Q: What is the target, and where does the binder sit?

A: It is a DUF6878 domain-containing protein from Sphaerotilaceae, possibly just one domain of it. An 86-residue minibinder lies against a pair of its strands, an acidic helix and nearby loops. Nothing here is measured in a lab: the structures are predicted, and each effect is judged from the modelled interface.

Q: The target sequence is: MTPEKTNNSADATEPARYVIDEASVLGRNRRILLATLVQAGAVTATATYVGCGDSGGVEDVSVEMPAEAPFNMAALVTMFAERGVFENGEWQTTIVEQQLSIEQALRDFADEVIDVVHGGWENGDGGSGSVIFDCQAGTVRIEHTAYFTDSDYEETTF

The starting binder is: MSEEELELVRELKRRAARLAKRLGYSEEDIVVAVVRDSSGLVVYIDPNPDRRRDSSQVPNGEYEVRRIRVRGRFYKVFIPLERLAR

Each step alters the parent, the best binder so far. What do the replacements R66G and K76R do?

A: Predicted binding is much weaker. In the binder's third strand, Arg66 forms a salt bridge with the target's Asp111 and rests against Glu112, while Lys76, in the fourth, only grazes the target's Thr93. The variant cannot be placed reliably, and this step cannot separate the two replacements.

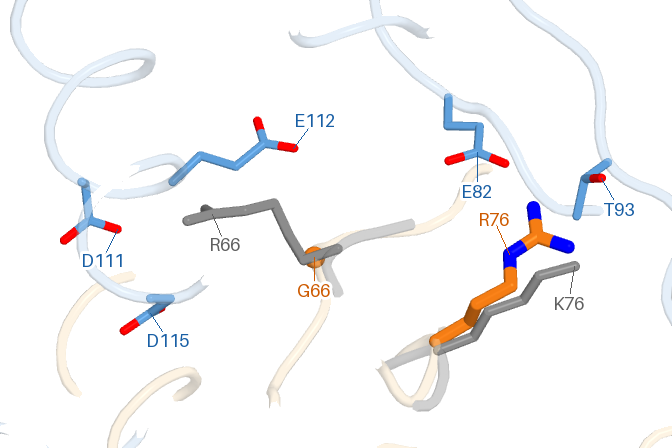
R66G and K76R laid onto the parent's pose near the target's Thr93, Asp111 and Glu112, with old side chains gray, new ones orange and target residues blue. The close-ups each come from a single predicted structure, whose polar contacts are dashed; the description keeps to bonds found in a majority of the models.

Q: What about D37L with R69E?

A: They weaken predicted binding. Binder loop position 37 brushes the target's Trp91 either way. Third-strand Arg69 hydrogen-bonds to the backbone of the target's Val116, whereas glutamate loses that bond and sits near acidic Asp115. The charge reversal may be responsible, but it is not tested alone.

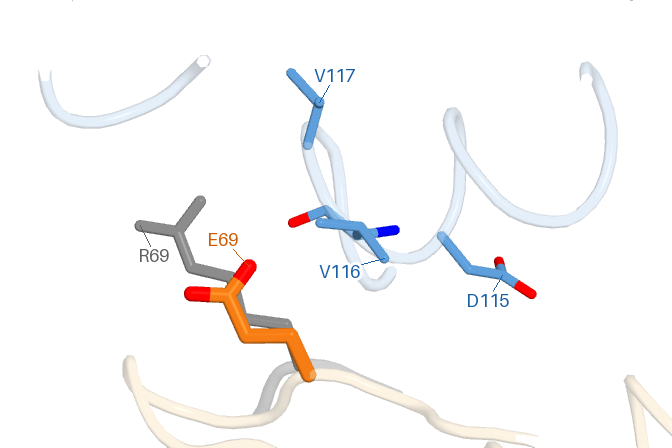
R69E beside the target's Asp115, Val116 and Val117.

Q: And V58P?

A: Predicted binding is stronger, so this becomes the parent. Valine and proline both lie against the target's Phe86 and Trp91. With the partners unchanged, one inference is that proline stiffens this binder loop while still offering a nonpolar face to the aromatic rings.

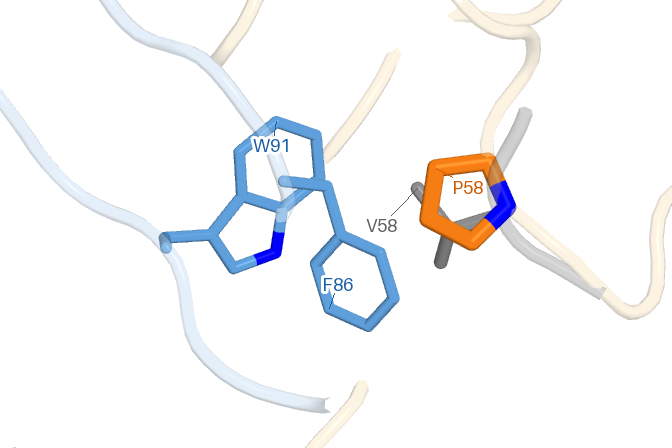
V58P with the target's Phe86 and Trp91.

Q: How do I68M and K76H fare?

A: The prediction is weaker binding. Binder Ile68 loses its light touch on the target's Asp115, and His76 only skims the target's Glu82 and Thr93. Despite new contacts elsewhere, binder Val65 loses its backbone hydrogen bond to Glu82, suggesting disturbed pairing between binder and target strands.

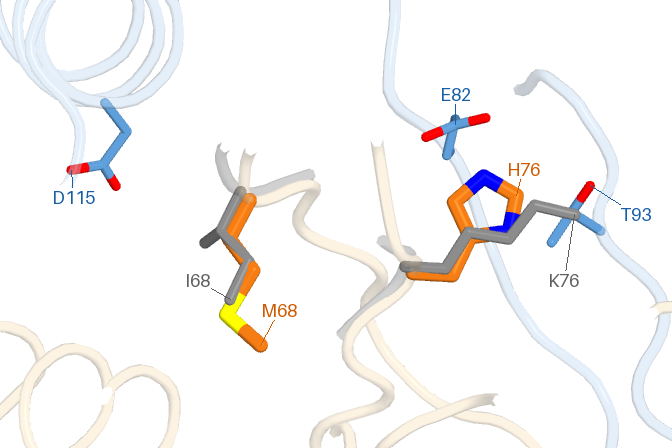
K76H and I68M near the target's Glu82, Thr93 and Asp115.

Q: What happens with R66G alone?

A: Predicted binding falls sharply, and no dependable pose remains. In this parent, Arg66 bridges to the target's Asp111 and Asp115. Glycine removes that positive charge and may also loosen the binder's strand.

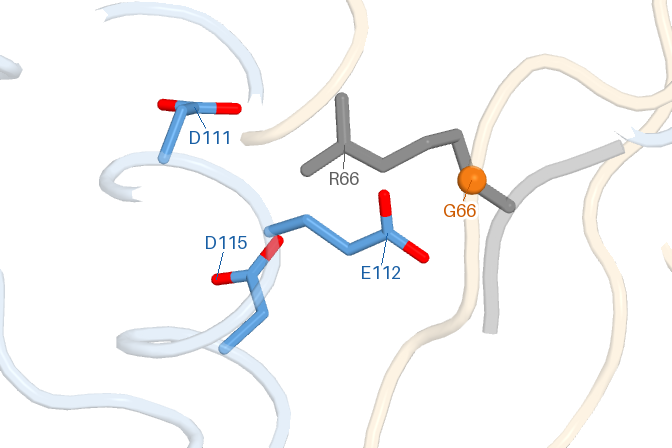
R66G laid onto the parent's pose by the target's Asp111, Glu112 and Asp115.

Q: What does D37R do?

A: It gives weaker predicted binding. Binder Asp37 sits close to the target's Glu90, so a positive charge might seem suitable. Yet arginine forms no salt bridge, merely brushing the target's Phe86 and Gly89, and binder Ser38 loses its hydrogen bond to Glu90, which may explain the cost.

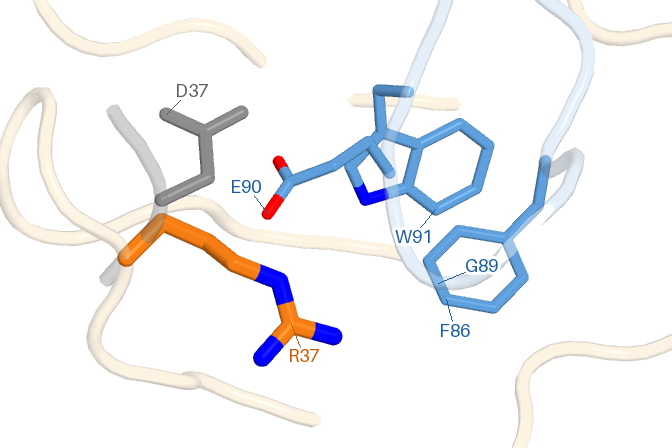
D37R near the target's Phe86, Gly89, Glu90 and Trp91.

Q: And L81V?

A: Predicted binding is about the same, so the parent stays. Either side chain in this binder loop leans on the target's Arg83. Binder Glu62 gains a salt bridge to that arginine, without evident benefit.

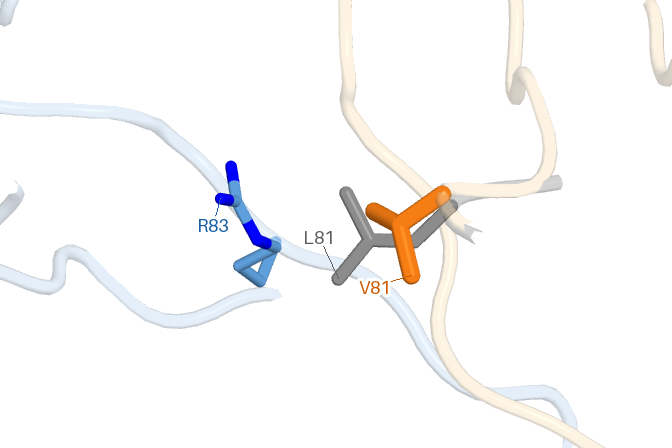
L81V beside the target's Arg83.

Q: What about R15Y with V65I?

A: Binding is predicted to be weaker. In the binder's first helix, Tyr15 covers the target's Gly119 and Gly120 as arginine does. Ile65 keeps the backbone bond to the target's Glu82 and extends its contacts to Gly84 and Thr93. The contacts do not explain the decline, though lost charge near an acidic surface could contribute.

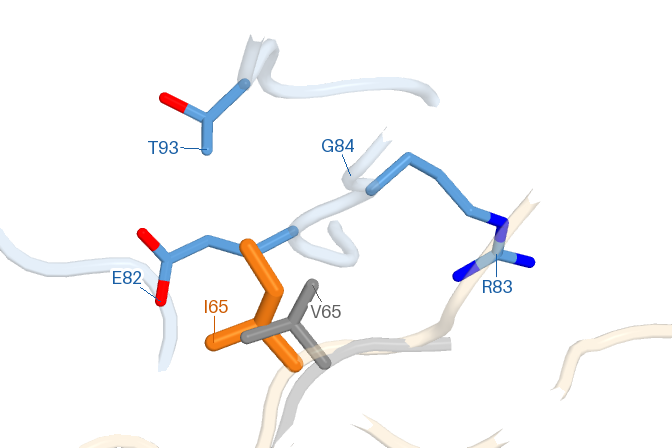
V65I against the target's Glu82, Arg83, Gly84 and Thr93.

Q: How about V42L and L81E?

A: Predicted binding hardly changes. Leu42, in the binder's second strand, meets the target's Trp91 more fully than valine, and binder Glu81 turns a packing contact with the target's Arg83 into a salt bridge. Binder Ser38 loses its bond to the target's Glu90, so gains and losses may cancel.

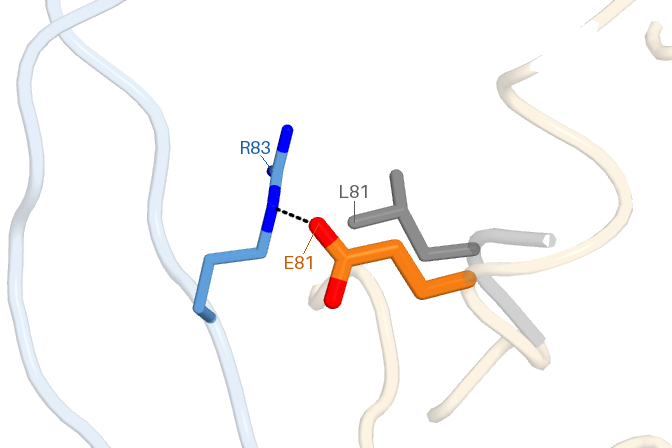
L81E with the target's Arg83.

Q: What comes of R22K with R66G?

A: Much weaker predicted binding, with no reliable placement. The parent's Arg22, in the first helix, forms salt bridges with the target's Asp111, Asp115 and Glu122, sharing the aspartates with Arg66. Since R66G alone has a similar effect, lysine's suitability remains unknown.

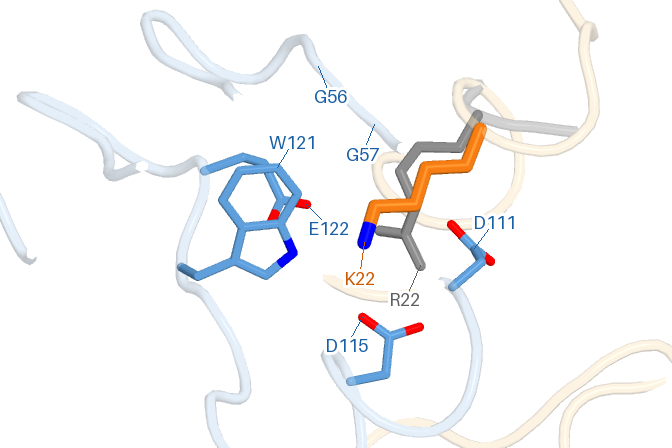
R22K laid onto the parent's pose near the target's Asp111, Asp115 and Glu122.

Q: And E64D?

A: Predicted binding holds level. The glutamate in the binder's third strand only grazes the target's Glu82 and Arg83, while the shorter aspartate forms a salt bridge with Arg83. Such a pair may gain little if it competes with water.

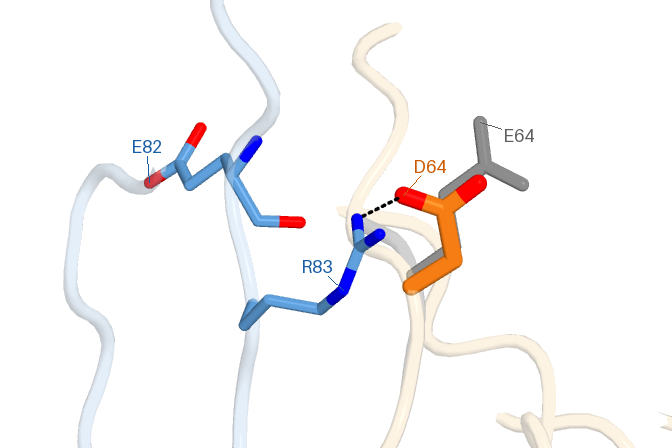
E64D beside the target's Glu82 and Arg83.

Q: What does F74W do?

A: It weakens predicted binding. Phe74, in the binder's fourth strand, nestles against the target's Tyr18 and Val116. Tryptophan keeps only Val116, suggesting that the larger ring fits this nonpolar spot less well.

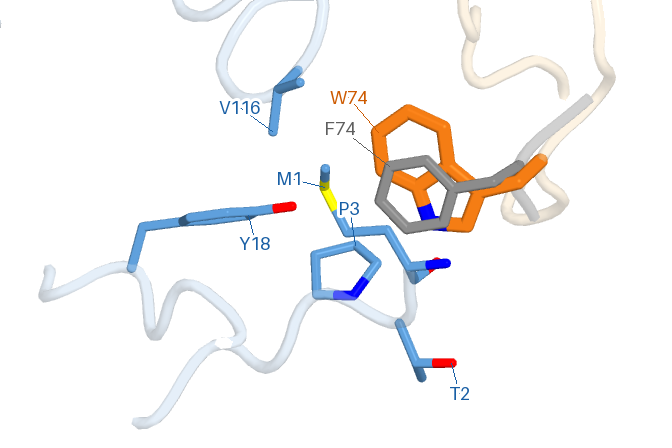
F74W near the target's Tyr18 and Val116.

Q: What about R18E?

A: Predicted binding is essentially unchanged. The binder's first-helix Arg18 forms a salt bridge with the target's Asp54 and a hydrogen bond with Asn123. Glutamate gives up both and faces like charges on the target's Asp54 and Glu122. New salt bridges, from binder Glu62 to target Arg83 and binder Arg66 to target Glu112, may compensate.

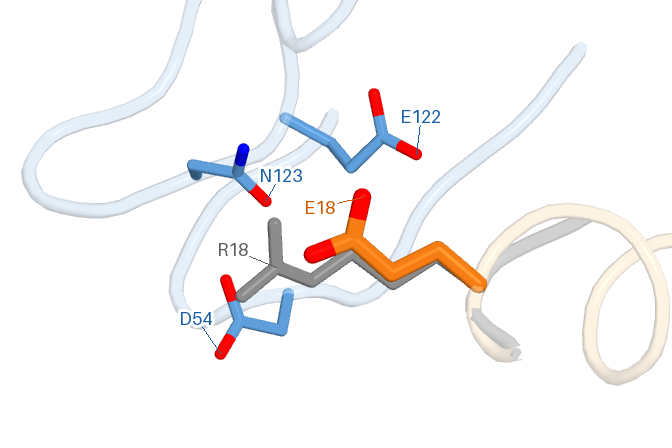
R18E with the target's Asp54, Glu122 and Asn123.

Q: How do R15K and V65A fare?

A: Predicted binding is weaker. Binder Lys15 scarcely reaches the target's Gly119 and Gly120, and Ala65 keeps its backbone bond to the target's Glu82 but loses contact with Arg83. Binder Arg66 also lets go of the target's Asp111 and Glu112, while Arg67 switches from the target's Glu82 to Glu112. The strand may shift, though neither replacement can be singled out.

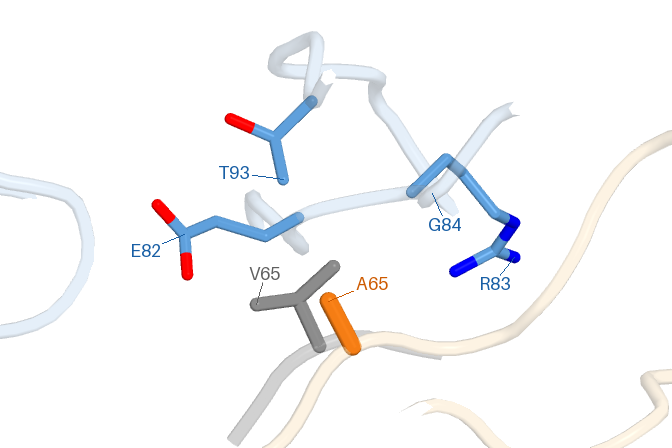
V65A near the target's Glu82, Arg83, Gly84 and Thr93.

Q: And S55P with R67Y?

A: Together they strengthen predicted binding and are carried forward. Binder loop position 55 has no lasting target contact as serine or proline. In the third strand, Tyr67 trades arginine's salt bridge with the target's Glu82 for a hydrogen bond and ring contact. It also lies against the target's Met1 and Pro3, hydrogen-bonding to the Met1 backbone. Broader contact or a stiffer loop could each contribute.

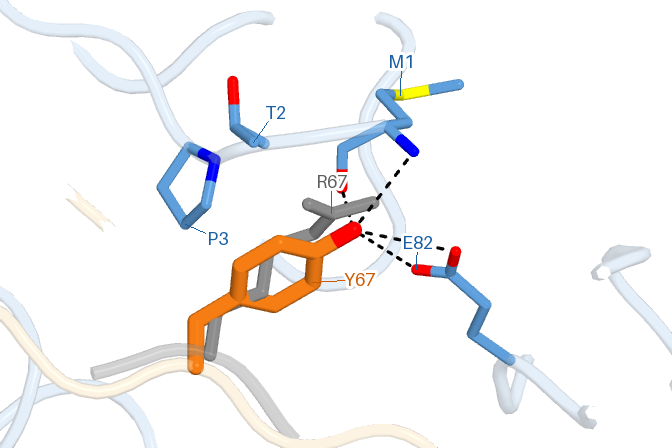
R67Y among the target's Met1, Thr2, Pro3 and Glu82.

Q: Which design is best overall?

A: The one carrying S55P, V58P and R67Y, with a confidently modelled interface and much stronger predicted binding than the start.

Its sequence is: MSEEELELVRELKRRAARLAKRLGYSEEDIVVAVVRDSSGLVVYIDPNPDRRRDPSQPPNGEYEVRYIRVRGRFYKVFIPLERLAR

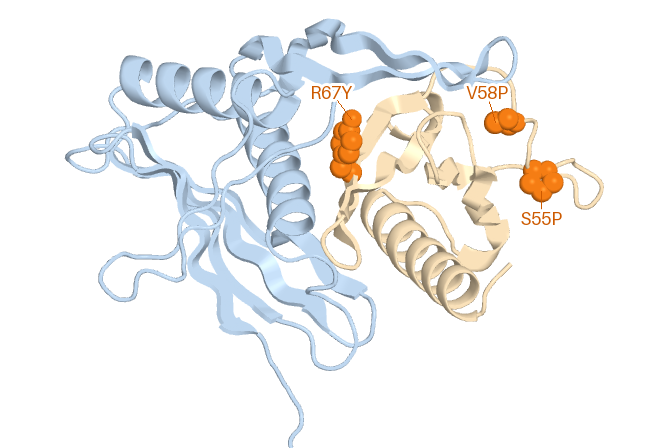
The final complex, with the target pale blue, the binder pale orange and side chains that differ from the start as orange spheres.

Q: What does this target want from a binder?

A: The predictions favor positive charge facing the target's Asp111 and Asp115. Binder Arg66 has the clearest support, with Arg22 alongside it. They also favor backbone pairing of binder Tyr63 and Val65 with the target's Gly84 and Glu82.

Nonpolar rings suit the other patches: binder Pro58 on the target's Phe86 and Trp91, Tyr44 and Phe78 also on Trp91, and Phe74 on Val116. Binder Tyr67 and Pro55 are favored as a pair, and retaining Arg15, Val65 and Arg69 is supported only by combined replacements.

Binder positions 18, 64 and 81 tolerate the changes tried, and extra salt bridges to the target's Arg83 bring no clear predicted gain. The predictions argue against arginine at binder position 37, tryptophan at 74 and, above all, glycine at 66.